The target is a bacterial NAD(P)-dependent oxidoreductase.

Target sequence: MSKIIAQSIAFVYAPDAPQPVTEDAPLLDFAEPTYGETARAVHSLEQQITTDPAFIGVVLRYGCLYGAGTGFDAPVDFAPPVHAEAAAYAAVLALQCEQSGIYNAADDDARLSSEKAKRELGFDAGFRL

Starting minibinder: MNAKKTTEALMEKQKELGLEYIKENGYSEDSIKFKMYEPAGPFKDPDGDEEFPFPIVIEFDEN

Predicted starting complex, target first:
């Protein structure tokens, strides 16, 4: 079975979603003038990846990346963060998935739940090379 | 901050870990591909918003 693992983002959830936000929460209204087009693009990508029966498609909604090469040396406060090495490892863990799905992947943060990725993929926000 | 640079840094780490996975499980190197797509529409910010990553796709074919 072919597999596709695609990067997405955890920044376009509806602002009134209960926190911590889970993967079943709605995205931003596509008409929203600042990020609505981004939410539309995220939705389109995620639907193409997860609903094609030709492959197992896994979408990783990453937090704000930090670490070497990312432009942030430390986790930021303005969005749920994730270290680039932990994020990269999450993609490799996803190669073992046997069904399509969407997963938040970020450091522990009151705004966003990564519990599905921890439970189903073995995601470890503390992973470092 | 350049979103492309951030995505390239992430992809380098994904390649390292992904190729190790391929080797340890006995797959050929041709079974895995790492692709970075130029952002389309709202991902490409004309004002230079480098915090949005370029989409990365890993394609894996066990056959």
């Amino acid at each position: 079975m072919s597999k596709i693992i695609a990067q997405s983002i955890a920044f376009v959830y509806a602002p009134d979603a209960p926190q911590p936000v889970t993967e079943d929460a709605p995205l931003l209204d596509f008409a929203e003038p600042t990020y609505g087009e981004t939410a539309r693009a995220v939705h389109s990508l995620e639907q193409q990846i997860t609903t094609d029966p030709a492959f197992i498609g896994v979408v990783l909604r990453y937090g704000c990346l930090y670490g070497a090469g990312t432009g942030f040396d430390a986790p930021v406060d303005f969005a749920p963060p994730v270290h680039a090495e932990a994020a990269a490892y999450a993609a490799v863990l996803a190669l073992q998935c046997e069904q399509s799905g969407i997963y938040n992947a970020a450091d522990d943060d009151a705004r966003l739940s990564s519990e599905k990725a921890k439970r189903e993929l073995g995601f470890d926000a503390g992973f470092r090379l | 901050m350049n979103a492309k640079k951030t995505t390239e840094a992430l992809m380098e780490k994904q390649k390292e870990l992904g190729l190790e996975y391929i080797k340890e499980n006995g797959y050929s190197e041709d079974s895995i591909k790492f692709k970075m797509y130029e952002p389309a529409g709202p991902f490409k910010d004309p004002d230079g918003d480098e915090e949005f990553p370029f989409p990365i796709v890993i394609e894996f074919d066990e056959n």

All structures and outcomes here come from computational prediction, and none has been measured experimentally.

The first trial makes two changes to the binder, L10A and Y21H. L10 rests against the target's Y62, A84, A87 and A88, and Y21 against its V92, L95 and Q96. Predicted affinity falls sharply, so the starting design remains the incumbent, the best so far. Alanine only grazes the target and histidine misses Q96, suggesting that too much packing surface is lost.

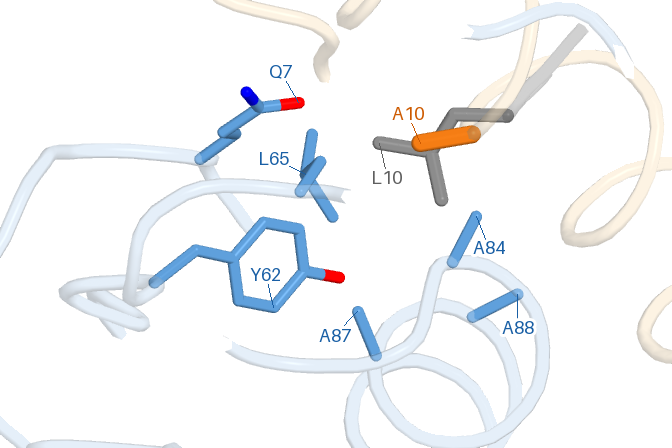
L10A near target Y62, A84, A87 and A88, with the old side chain gray, the new one orange and the target blue. Throughout, dashed lines are the polar contacts of just the one model drawn; only those that persist from model to model count as bonds in the text.

Trial 2 replaces the same leucine through L10R and adds F52I, where the phenylalanine touches target I9. The pair comes out behind in the prediction. Arginine hydrogen-bonds to target Q7, but isoleucine finds no steady partner. The cost may lie in that lost contact or in a charge entering a largely nonpolar patch.

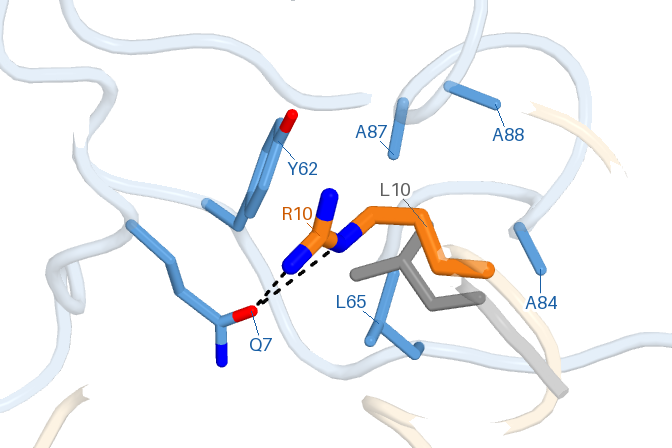
L10R near target Q7, Y62, L65, A87 and A88.

Trial 3 combines L17V and F60Y. L17 nestles among target A88, Y89, F127 and L129, while F60 lies against target K3 and L95. The calculation strongly disfavors the result. Tyrosine keeps the contacts of F60, whereas valine reaches V92 but loses A88 and F127, making the shorter side chain the likelier cause.

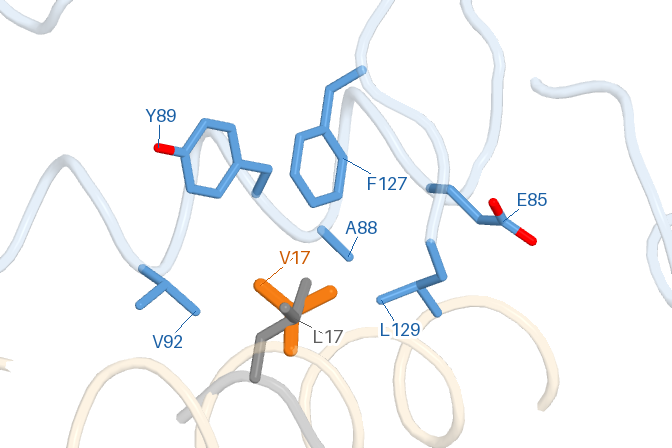
L17V among target A88, Y89, V92, F127 and L129.

In trial 4, the changes are D47Y, at a loop position with no steady partner, and I56P, where the backbone pairs with target Q7. They are predicted to stabilize the complex, and this design becomes the incumbent. Tyrosine meets target C64, F72 and F78, and proline keeps the backbone bond while leaning on Q7. The ring plausibly covers unused hydrophobic surface, and proline may stiffen the strand.

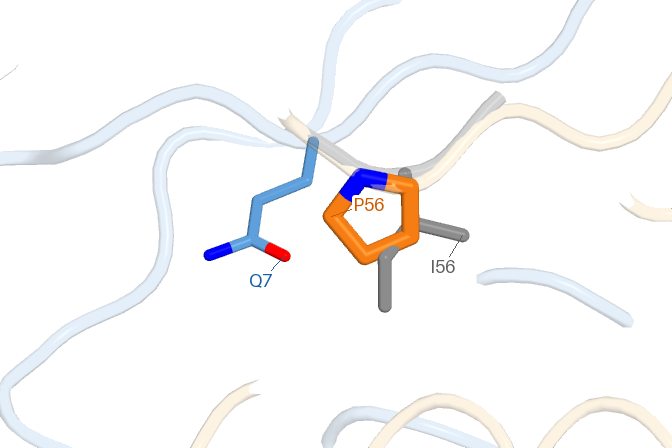
I56P beside target Q7.

Trial 5 tests A40I, where alanine skims target S44, with Y47G, which removes the ring from that aromatic patch. Predicted affinity falls. Isoleucine settles against S44, but glycine hardly reaches the target. This fits a useful role for Y47, although the accompanying change prevents a clean test.

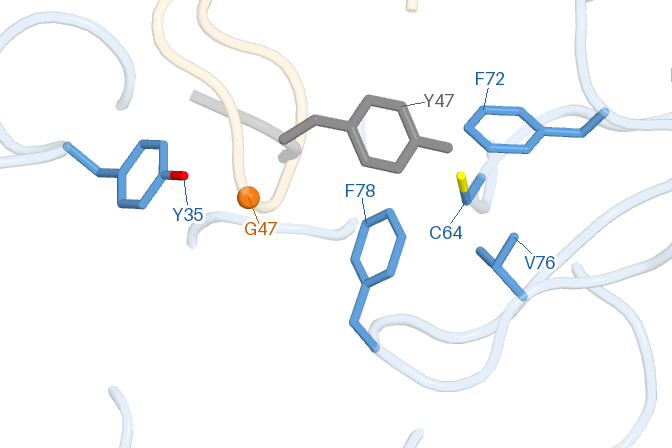
Y47G near target Y35, C64, F72 and F78.

Trial 6 brings Y21W and Y37F. Y21 touches target V92, L95 and Q96, and Y37 touches target L45 and Q48, hydrogen-bonding to the latter. The pair is predicted to be tolerated, with no real gain, and the incumbent stays. Tryptophan holds V92 and L95, while phenylalanine trades the hydrogen bond for contact with I49. Retained hydrophobic packing may be enough at both sites.

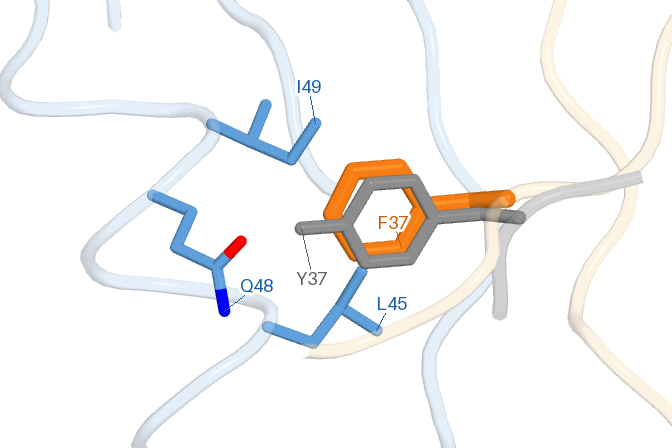
Y37F beside target L45, Q48 and I49.

Trial 7 applies K13E to a lysine that forms a salt bridge with target E85, and Y21F to the ring on target V92, L95 and Q96. This variant is disfavored by the calculation. Phenylalanine keeps all three partners, so suspicion falls on the glutamate, which puts a negative charge beside E85 despite bonding to its backbone.

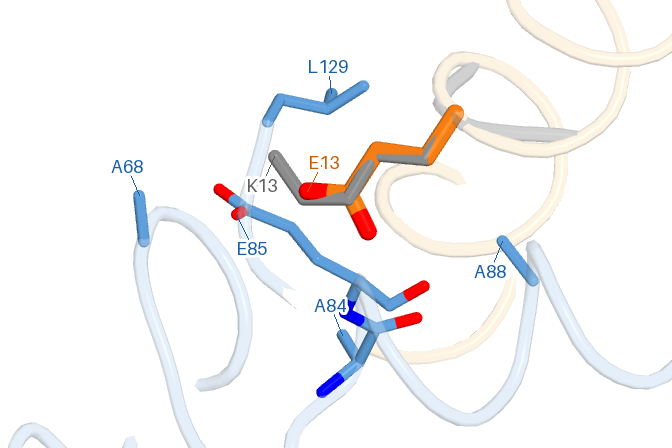
K13E near target A84 and E85.

Trial 8 changes the same tyrosine through Y21E and adds F52Y at the contact with target I9. The pair is predicted to destabilize the complex greatly. Glutamate retains only V92, and the new tyrosine has no steady contact. A charged group probably covers the V92 and L95 surface poorly, though either change could contribute.

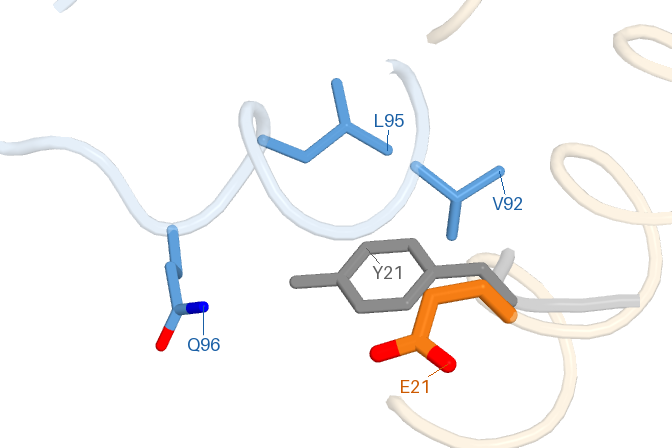
Y21E near target V92, L95 and Q96.

Trial 9 introduces E59F and D61Y. E59 brushes target K3 and I4, and D61 brushes target M1 and S2. The design comes out far behind in the prediction. Phenylalanine rests on I4 and tyrosine scarcely touches S2. Some distant contacts shift, but none clearly explains so large a drop.

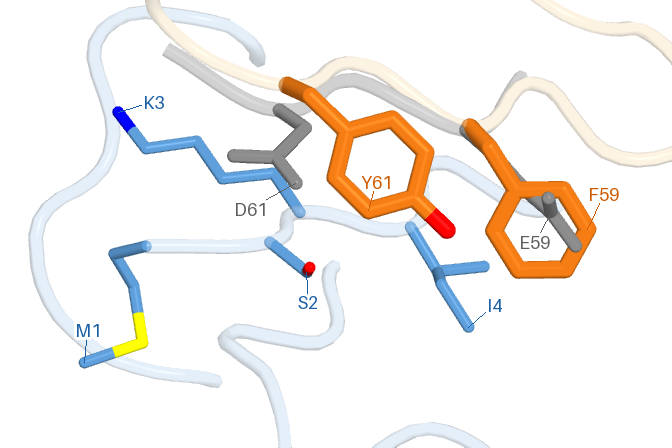
E59F and D61Y near target M1, S2, K3 and I4.

Trial 10 pairs T6V with E16P. T6 touches target L65 and T70 and hydrogen-bonds to the T70 backbone, while E16 grazes target L129. Predicted affinity falls. Valine keeps the packing but has no hydroxyl for the bond, and proline, which makes no steady contact, may distort the binder's first helix.

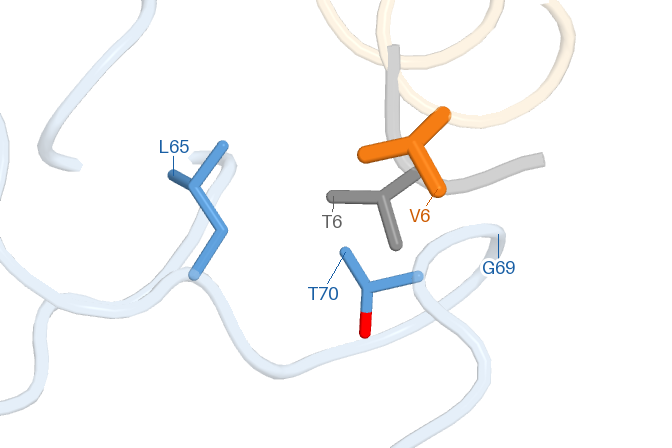
T6V near target L65, G69 and T70.

Trial 11 makes M1Q, where the methionine rests on target F72, and D45Q, where the aspartate skims target Y35. The calculation favors the pair, making this the new incumbent. The first glutamine has no steady partner, and the second only brushes target F11 and Y35. Binder P46 picks up target A79, but the contacts offer little explanation for the gain.

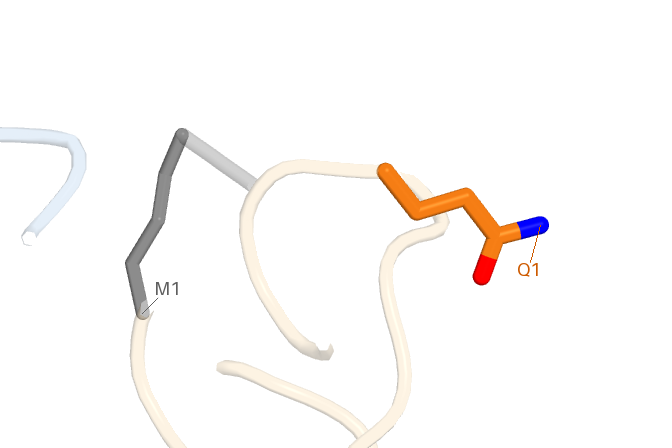
M1Q, with the old binder laid onto the new pose and no target residue close enough to draw.

Trial 12 combines K5Q, at a lysine grazing target G69, with L17E in the pocket of target A88, Y89, F127 and L129. The changes are predicted to be very damaging. Glutamine and glutamate bond to the backbones of G69 and Y89 respectively, but the F127 contact disappears. These bonds probably cannot repay the cost of placing a carboxylate in a hydrophobic pocket.

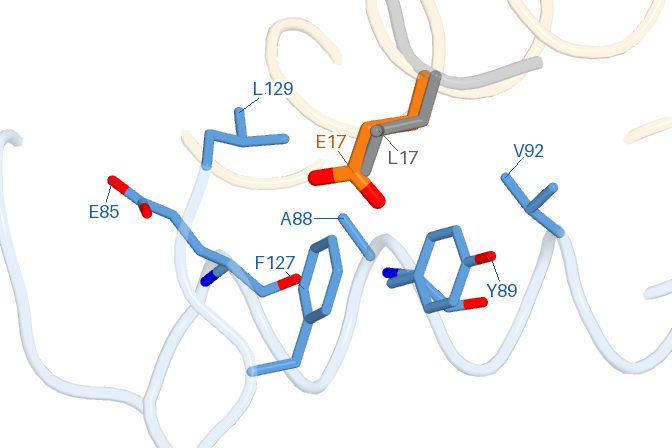
L17E among target A88, Y89, F127 and L129.

In trial 13, Q45I replaces a glutamine that brushes target F11 and Y35, and I58E replaces an isoleucine that meets target I5 through both backbone and side chain. Predicted affinity drops steeply. The model cannot place this binder with confidence, so its new contacts are unknown. A charge beside the paired strands is one possible cause.

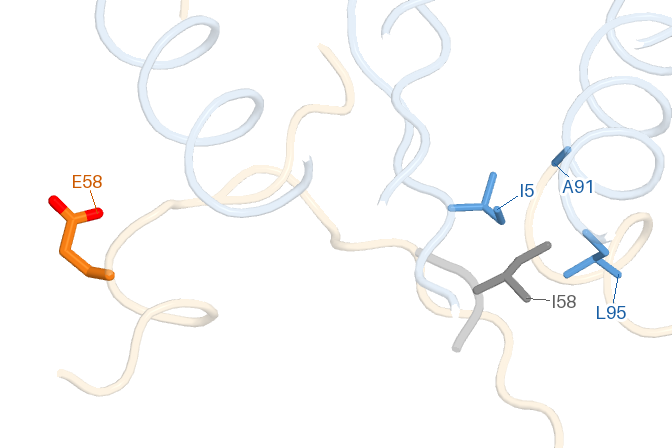
I58E near target I5, A91 and L95, with the variant laid onto the earlier design's pose.

Trial 14 tries Q1M, at a position now without a steady partner, and F60L, where the ring covers target K3 and L95. The variant comes out behind in the prediction. Methionine touches target G71 and F72, while leucine keeps the backbone bond to K3 but loses its packing there. The smaller side chain may be responsible, or the return to methionine may undo part of the earlier gain.

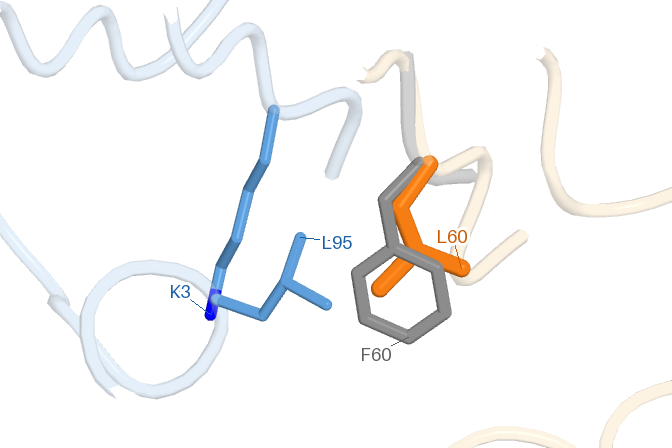
F60L beside target K3 and L95.

Trial 15 makes Y37K and F43I. In the incumbent, Y37 has no steady contact, and F43 touches target I9, A41, V42 and L45. The pair is predicted to be advantageous and takes over as the incumbent. Lysine lies along target L45, Q48 and I49 and hydrogen-bonds to Q48, while isoleucine sits on T38 and V42. Lysine's long stem and polar tip seem suited to this mixed surface, and the smaller residue at 43 may let the loop settle differently.

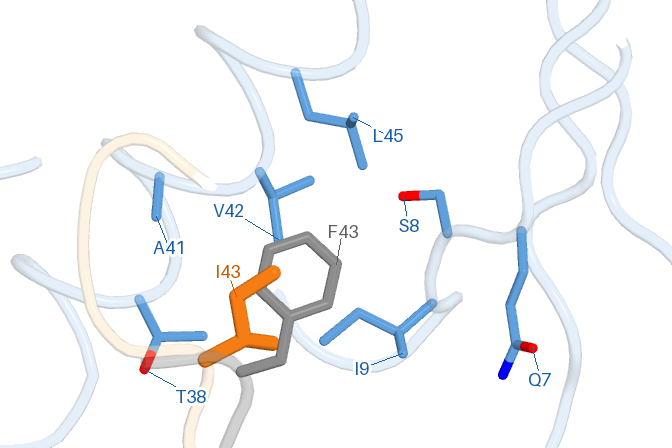
F43I near target I9, T38, A41, V42 and L45.

Trial 16 tests Q14F and P39L. Q14 hydrogen-bonds to target Y62 and rests on A88 and A91, whereas P39 has no steady partner. Predicted affinity falls a long way. Phenylalanine touches the same three residues without the bond, and leucine reaches target L45. Losing the polar link, or the proline's hold on loop shape, may outweigh the added hydrophobic contact.

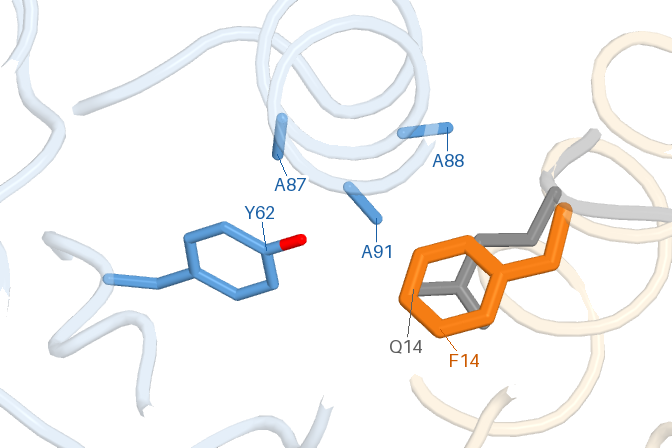
Q14F beside target Y62, A88 and A91.

Trial 17 combines T6V with G41E. T6 still touches target L65 and T70 but now bonds to the G71 backbone, and G41 skims target A41. The calculation strongly disfavors this pair. Valine again forfeits a hydrogen bond, while glutamate forms a salt bridge with target R40. That bridge may not make up for the missing hydroxyl or for the loss of glycine's backbone freedom.

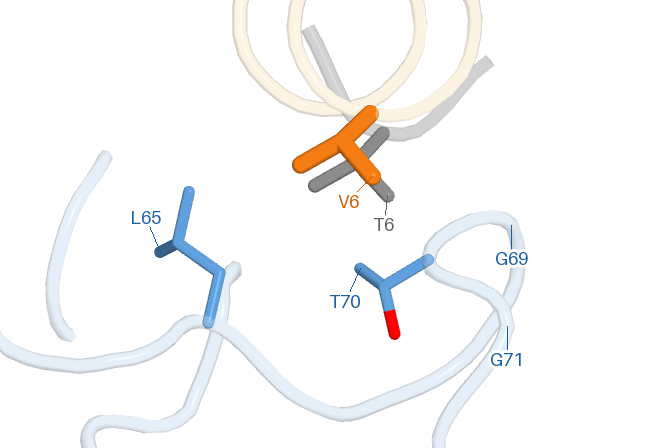
T6V near target L65, T70 and G71.

Trial 18 puts G41E together with A40D, replacing residues that lightly touch target A41 and S44 respectively. A large destabilization of the complex is predicted. Aspartate bonds to target S44 and Q48, and glutamate bridges to R40 but also approaches the like-charged E37. Both variants carrying G41E fare badly, hinting that this loop needs its glycine, though the change is never tested alone.

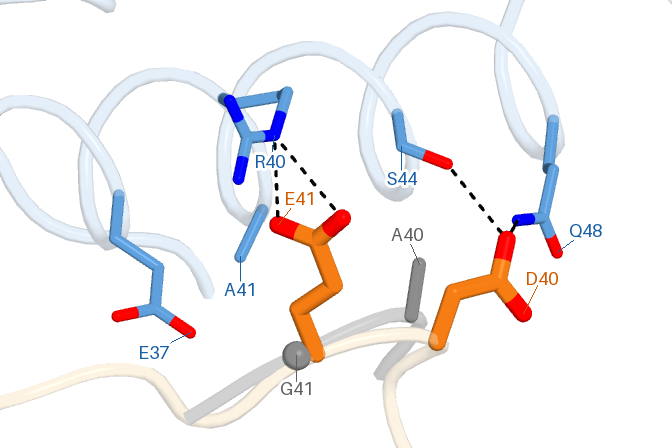
G41E and A40D near target E37, R40, A41, S44 and Q48.

Trial 19 makes L17M, in the pocket of target A88, Y89, F127 and L129, and G18D, where glycine grazes target V92. The design comes out far behind in the prediction. Methionine adds E85 and V92 but, like valine and glutamate before it, misses F127. Aspartate meets target L95, so poorer pocket fit and a charge against nonpolar surface may both matter.

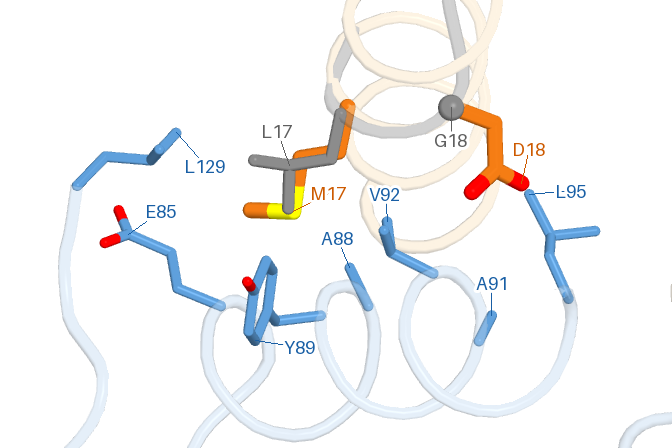
L17M and G18D near target A88, Y89, V92, L95 and L129.

The best design overall is the one from trial 15, carrying D47Y, I56P, M1Q, D45Q, Y37K and F43I. It comes out far ahead of the start in the prediction, with a confidently modelled interface.

Final minibinder: QNAKKTTEALMEKQKELGLEYIKENGYSEDSIKFKMKEPAGPIKQPYGDEEFPFPPVIEFDEN

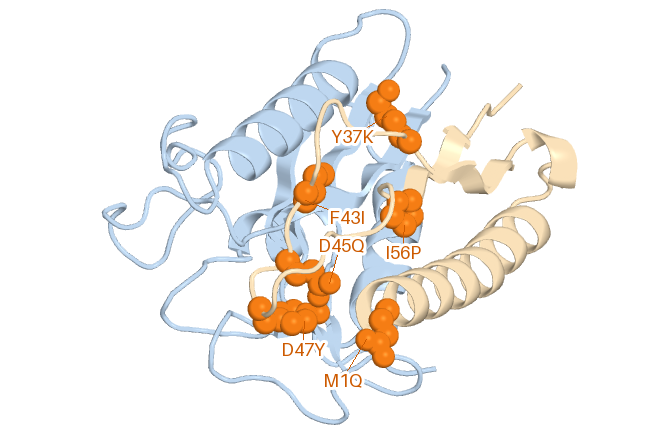
The final complex, with the target pale blue, the binder pale orange and side chains that differ from the start as orange spheres.

Because the changes come in pairs, the preferences of single positions are inferences. On the binder's first helix, the predictions favor leucines at 10 and 17 and a large aromatic residue at 21, covering the target surface from Y62 and A88 to L95 and F127. They also favor keeping the polar partners: T6 for the target backbone at T70 or G71, K13 for target E85 and Q14 for target Y62.

Along the binder's strand, the favored arrangement has P56, I58 and F60 pairing their backbones with target Q7, I5 and K3. In the loops, the predictions favor tyrosine at 47 against target F72 and F78, phenylalanine at 52 against target I9, and K37 together with I43 along the target helix from T38 to I49.

They disfavor shrinking the hydrophobic anchors, placing acids at binder positions 13, 17, 18, 21 or 58, and swapping G41 for glutamate. A new hydrogen bond or salt bridge is no guarantee of higher predicted affinity, especially when it comes at the expense of packing that already fits.